# Substitutions in a minibinder against cellular retinoic acid-binding protein 1

The starting design is a 71-residue minibinder that rests its second and third helices against cellular retinoic acid-binding protein 1 from Clupeocephala. All structures and binding outcomes here are computed predictions, with nothing measured.

Target sequence: MTFNGTWKVDRNDNYDKFMEQMGVNIMKRKLAEHDNLKVTIEQTGDQFQIKESSTFRTKDIDFTLGVPFDYSLADGTEVSGTWEMEGDLLKGKFTRKDNSKVLTTTRALVGGELVQSYNYEGVDAKRIFKKQTRWAQRCPA

Starting design: QNPNELSPEHKRIKEEKLAVLYALLKKYPDDPEIQSMVNFMIELFYIADAKSFDLFIDLYYEMLEMIKAKQ

Predicted starting complex, target first:
């Protein structure tokens, strides 16, 4: 079982309210519901390379489990934190630089889907991704 | 070549909305929330294509309603 591959967002659960709790303005929240987010994950041991790609931006993220790093969220919020493995669950804990409050997030493989869960100030949300097949890259047009 | 390029009509509408957006920056120079929303919309119109244009127009009008409500 592996996180490796290209995953495309299929559906969200409570994501608008999570973003609202994070202080994301309405314009950015409406856009985010249509971002067609894809994540390409390459894990080798404790090292992760992730490419986040949406209609509007692409971002490359490198991190090592247990090693703090800085990251800019899609709305521009600056955070610092770590990812850890807890069993098969990838757990992230990040502190916002602007207010020192904590965002937690997880990634899990559930029934062949990638489920990314979020909690901030008591608001829970999910983004569920389906794995993208390689045959689409070989189709003309 | 790029099936997502804006139509000539969409390009005209984009330029009209951009002019309004720049005027809003000048009208509310000391309101950081309005500055943030308007600058975001300007960025969106610069990257707009045929598949995103209608969404961005809807967002533009929602932004105008929010600005009116602040007044």

From binder helix 2, M37 and M41 lie against target M27, F40 spans target M27, K28 and L31, and L44 meets target L31. From helix 3, L55 touches target H34, L59 covers target K30 and L31, and E62 forms a salt bridge with target K30. Binder M63 sits on target M27, and binder M66 on target I26 and M27. Both chains have an F56: the binder's contacts target L31 and the target's own F56, which lies in a loop.

Each mutant is made from and compared with the baseline, the best design so far.

## 1. Y60D/M63Y

Y60D/M63Y comes out behind the starting design in the prediction and is dropped. In binder helix 3, Y60 has no steady target contact, while M63 rests on target M27. The mutant cannot be placed reliably. Tyrosine may fit poorly where flexible methionine sat, or aspartate may destabilize the helix; the pair does not separate these effects.

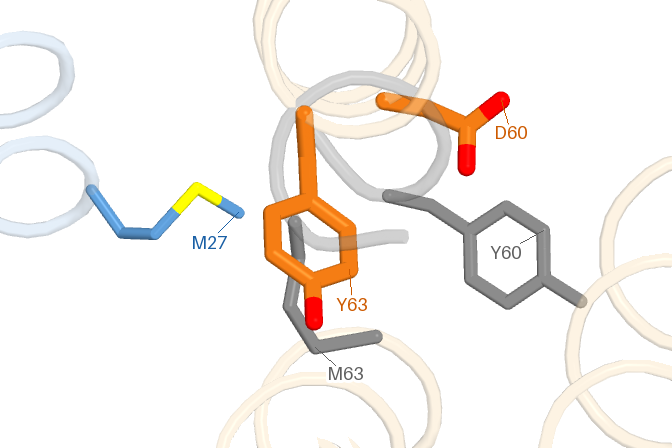
Binder M63Y and Y60D with target M27, with old side chains in gray, new ones in orange and target residues in blue. Each close-up shows one of several predicted models, with close polar atoms joined by dashes; only those that persist from model to model count as bonds in the text.

## 2. F40W

With F40W, the prediction falls behind, so the baseline stays. The helix 2 phenylalanine lies across target M27, K28 and L31, whereas the tryptophan mutant has no dependable pose. Both residues are aromatic, which suggests that the larger ring is hard to accommodate.

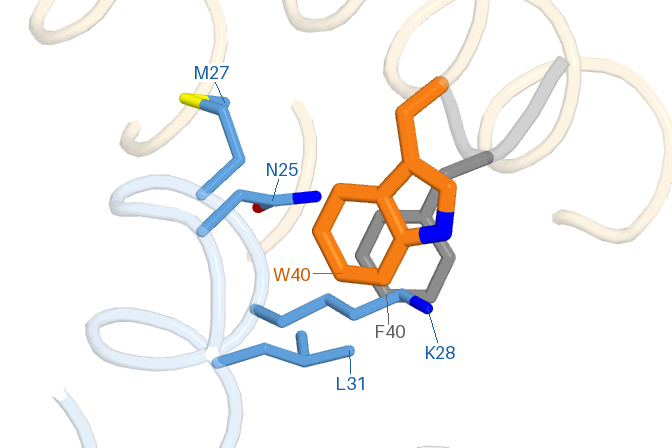
Binder F40W with target N25, M27, K28 and L31.

## 3. D58F

D58F comes out ahead in the prediction and becomes the baseline. The aspartate in binder helix 3 makes no lasting contact with the target, but phenylalanine reaches target H34. An aromatic ring offers histidine a broad packing surface, and this extension of the interface probably explains the gain.

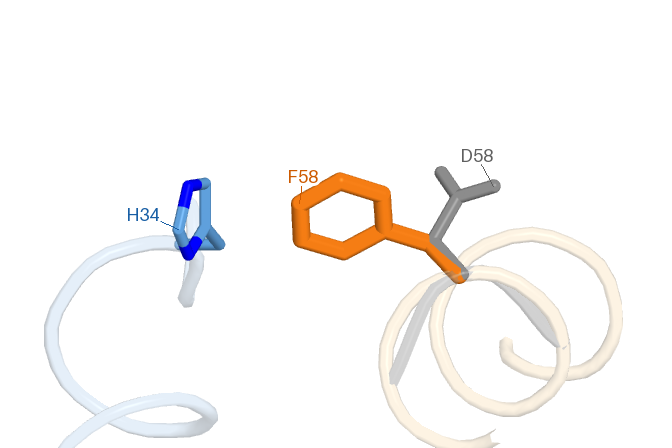
Binder D58F beside target H34, with the old binder laid onto the new pose.

## 4. K51H/L59E

The prediction puts K51H/L59E far behind, and neither substitution is kept. In helix 3 of the baseline, K51 only grazes target T55, while L59 sits against target K30 and L31. No reliable pose emerges for the mutant. The leucine's closer involvement makes its loss the likelier cause, though this pair alone cannot establish that.

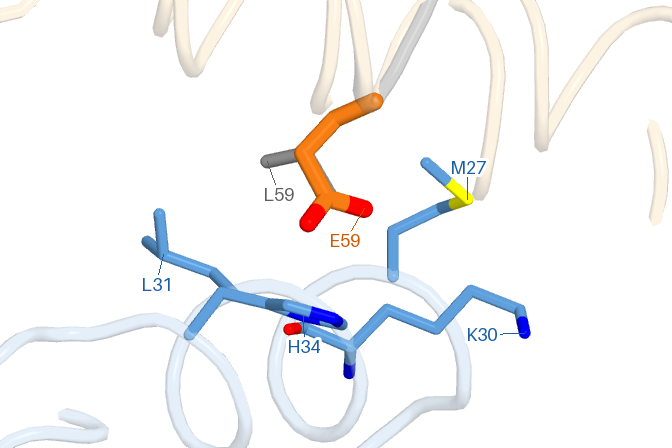
Binder L59E with target M27, K30, L31 and H34, the mutant overlaid on the earlier design's pose.

## 5. L59E

L59E alone also lands far behind in the prediction and is discarded. Again the binder cannot be placed with confidence, so this substitution is damaging even without K51H. Glutamate might seem a good partner for target K30, but leucine probably covers that lysine's hydrocarbon stem along with target L31, a nonpolar setting where burying a charge is costly.

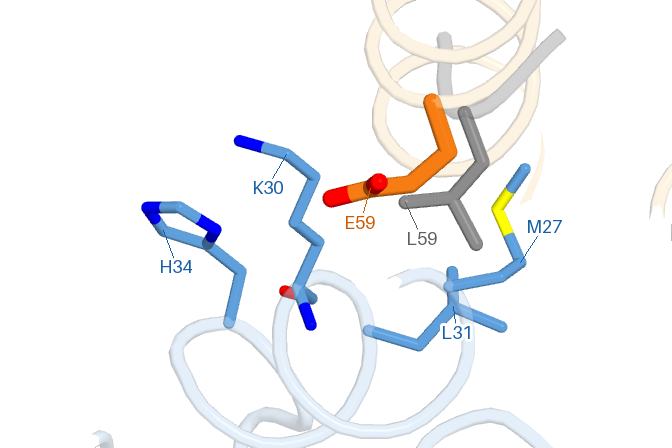
Binder L59E with target M27, K30, L31 and H34.

## 6. L44S

L44S comes out about level in the prediction, leaving the baseline unchanged. In this baseline, L44 of helix 2 only brushes target L31, and serine makes no steady contact. There appears to be little packing to lose by shortening this side chain.

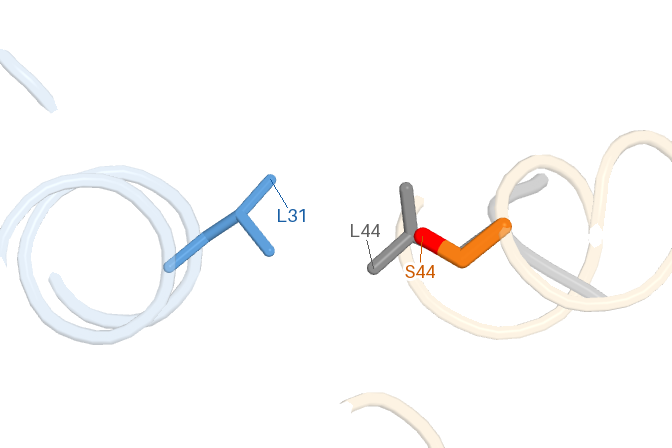
Binder L44S near target L31.

## 7. S36T/L59Q

S36T/L59Q trails by a wide margin in the prediction and is set aside. Binder S36, in helix 2, has only a glancing contact with target N25, while binder L59 covers target K30 and L31. The mutant's placement is uncertain. Taken with L59E, this suggests that even an uncharged polar group suits position 59 poorly, although S36T may contribute.

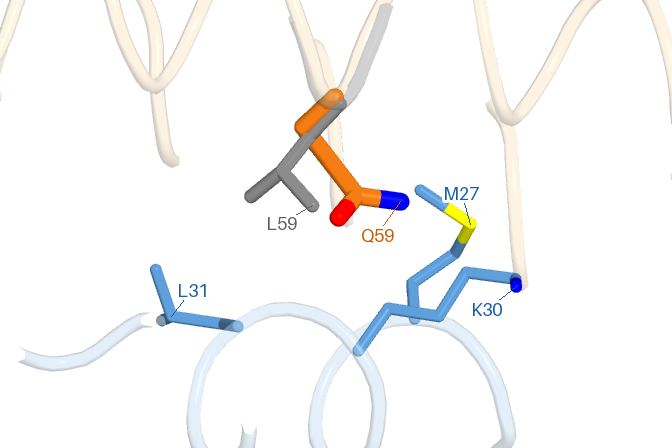
Binder L59Q with target M27, K30 and L31, the mutant superposed on the earlier design's pose.

## 8. S52I

S52I comes out behind in the prediction and is not retained. The helix 3 serine hardly reaches target T55, whereas isoleucine packs against it. Binder L55 also gains target F56, but binder M41 loses target M27. The larger side chain may shift how the binder sits, though the contacts do not clearly explain the setback.

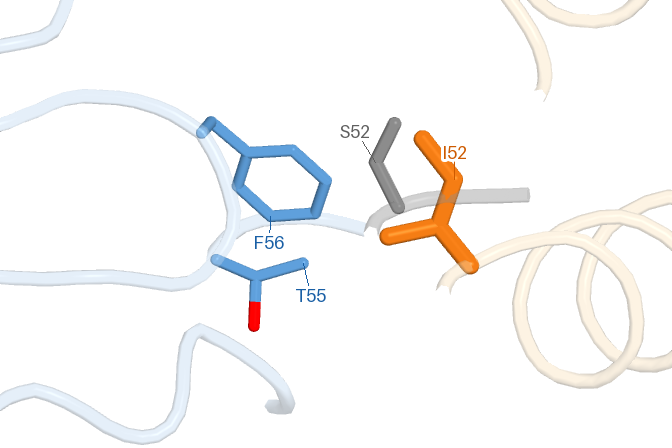
Binder S52I with target T55 and F56.

## 9. F56M

Binder F56M moves ahead in the prediction and is carried forward with D58F. The helix 3 phenylalanine packs against target F56, which methionine only skims. Meanwhile, binder L44 and L55 both gain contact with that target ring. A slimmer, more flexible side chain plausibly lets its neighbours settle against the loop.

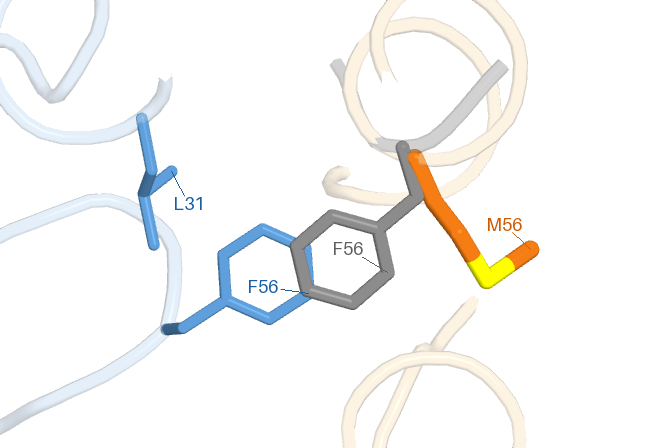
Binder F56M with target L31 and F56.

## 10. M66D

For M66D the prediction is roughly a tie, and the baseline holds. Methionine, late in helix 3, touches target I26, M27 and K30. Aspartate exchanges that packing for a salt bridge to target K30, and binder E62 gains packing against the same lysine. The charge pairing may compensate for the lost nonpolar contact.

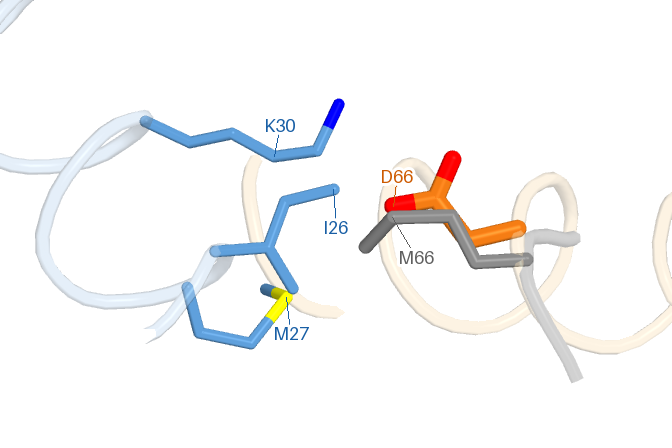
Binder M66D with target I26, M27 and K30.

## 11. S52N

S52N falls behind in the prediction, so serine stays. Binder S52 now rests against target F56. Asparagine keeps that contact, packs against target T55 and hydrogen-bonds to its backbone. However, binder L55 loses target F56, and binder F58 loses target H34. As with isoleucine, a larger residue seems to gain local contact at the expense of packing elsewhere.

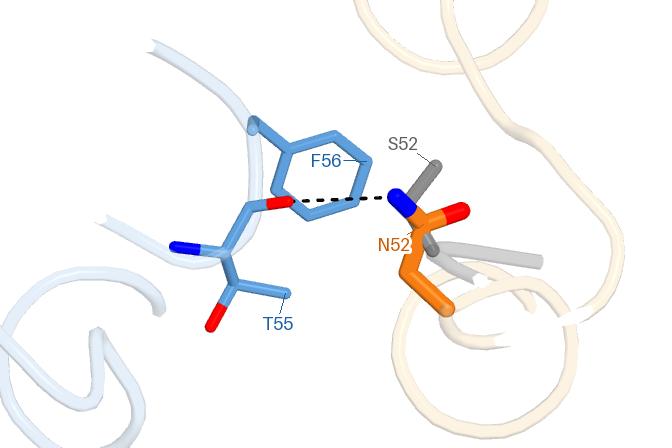
Binder S52N with target T55 and F56.

## 12. S36Q/M63W

The prediction places S36Q/M63W behind, and the pair is dropped. In this baseline, binder S36 hydrogen-bonds to target N25, whereas glutamine finds no steady partner. Tryptophan at 63 keeps methionine's contact with target M27 and adds a hydrogen bond to its backbone. Elsewhere, binder M37, L55 and M66 lose target I26, L31 and M27, respectively. Either the lost serine bond or the bulk of tryptophan could be responsible.

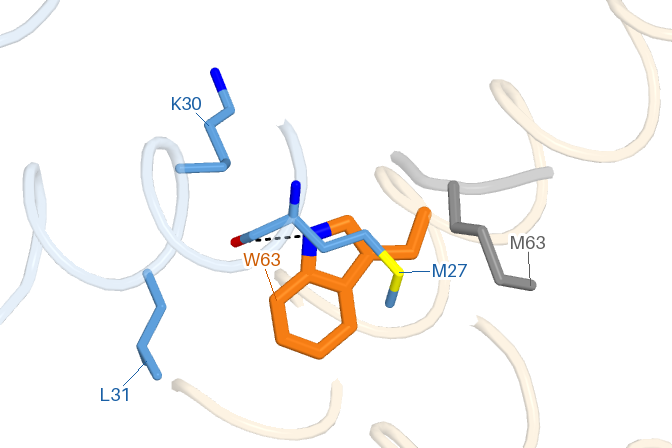
Binder M63W with target M27, K30 and L31.

## 13. F40Q

F40Q comes out far behind in the prediction and is not kept. Phenylalanine spans target M27, K28 and L31. Glutamine retains target M27 and contacts target N25, with a hydrogen bond, but leaves target K28 and L31. Binder M41 also loses target M27. The polar bond apparently cannot replace broad nonpolar coverage of the target helix.

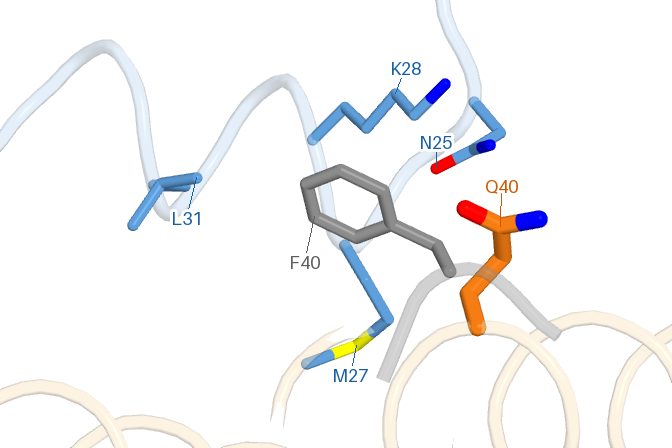
Binder F40Q with target N25, M27, K28 and L31.

## 14. L44F/M63Y

With L44F/M63Y, the design drops far behind in the prediction, and the baseline stands. Binder L44 now touches target F56, and binder M63 touches target M27. The mutant yields no trustworthy pose. Crowding by either new ring is plausible. Every mutant so far with an aromatic residue at 63 has fallen behind, but each carries a second substitution.

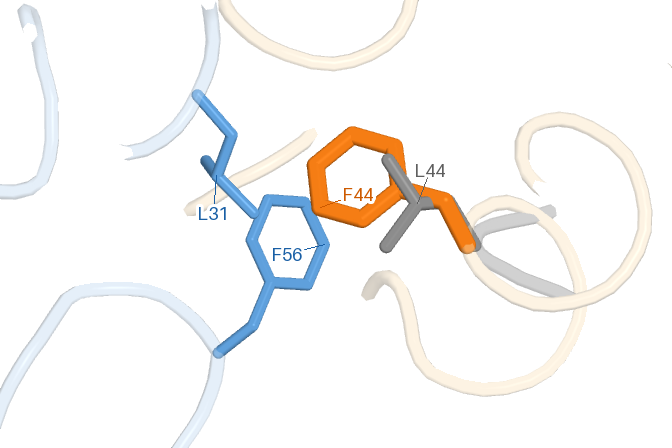
Binder L44F with target L31 and F56, the mutant laid onto the earlier design's pose.

## 15. L55F/M66I

L55F/M66I comes out ahead in the prediction, and both helix 3 substitutions join the baseline. Binder F55 keeps leucine's contacts with target L31, H34, T55 and F56 and extends to target D35. Binder I66 holds target I26 and K30 but gives up target M27. Binder L44 gains target L31, while binder M41 loses target M27. The ring may better fill the space between the target's helix and loops, but neither substitution is tested alone.

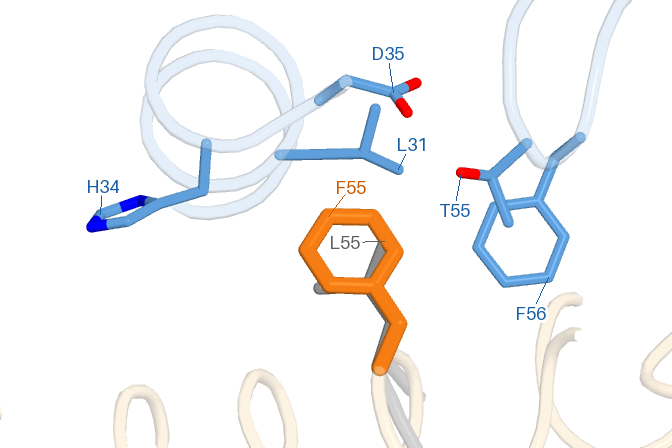
Binder L55F with target L31, H34, D35, T55 and F56.

## 16. F40E

F40E finishes behind in the prediction and is discarded. Of the phenylalanine's contacts with target M27, K28 and L31, glutamate keeps only K28, and no salt bridge appears. Uncovering the target's methionine and leucine is the likely cost.

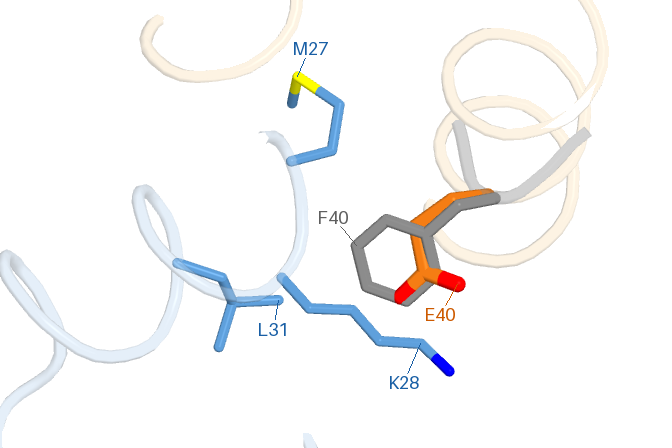
Binder F40E with target M27, K28 and L31.

## 17. F40M

F40M runs about even in the prediction, so the baseline keeps phenylalanine. Methionine covers the same target M27, K28 and L31. Binder M41 regains target M27, while binder S36 loses its hydrogen bond to target N25 and binder L44 loses target L31. Position 40 seems to need a nonpolar side chain of suitable size, which need not be aromatic.

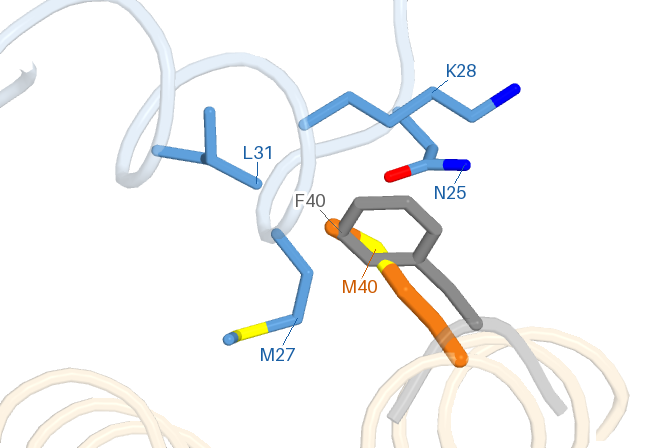
Binder F40M with target N25, M27, K28 and L31.

## The final design

The best design is mutant 15, which carries L55F/F56M/D58F/M66I relative to the start. It comes out far ahead of the starting design in the prediction, and its interface is modelled with confidence.

Final sequence: QNPNELSPEHKRIKEEKLAVLYALLKKYPDDPEIQSMVNFMIELFYIADAKSFDFMIFLYYEMLEIIKAKQ

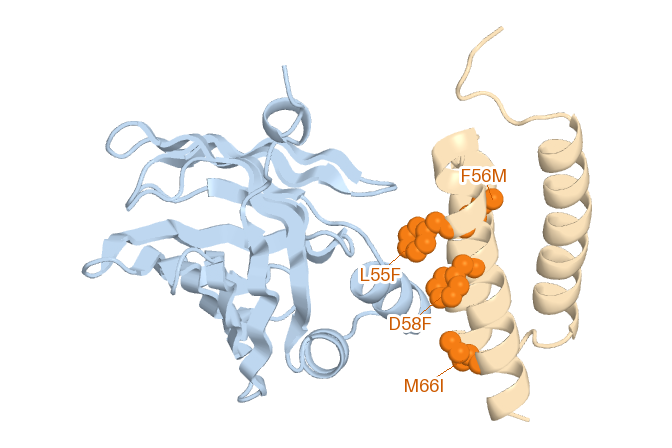
The whole final complex, with the target in pale blue, the binder in pale orange and the side chains that differ from the start as orange spheres.

## What this target wants from a binder

The predictions favor nonpolar coverage of the target's helical surface around M27, K30 and L31, extending to target H34 and the loop at target F56. Binder positions 40 and 59 appear central. Position 40 does best with phenylalanine or methionine, and position 59 with leucine. Binder M37 and M63 add packing around target M27, while binder L44, I47 and S52 meet target F56.

On helix 3, the predictions favor phenylalanine at 58 against target H34, methionine over phenylalanine at 56, and a small serine at 52. Binder F55 and I66 are favored as a pair, and position 66 also tolerates an aspartate that pairs with target K30. Polar contacts flank the packing, with binder S36 hydrogen-bonded to target N25 and binder E62 salt-bridged to target K30.

The predictions disfavor polar or charged residues at binder 40 and 59, even with target lysines nearby, as well as tryptophan at 40 and larger residues at 52. Aromatic residues at 63 warrant caution, though that evidence comes only from paired substitutions. An added hydrogen bond is not favored when it comes with a loss of surrounding nonpolar packing.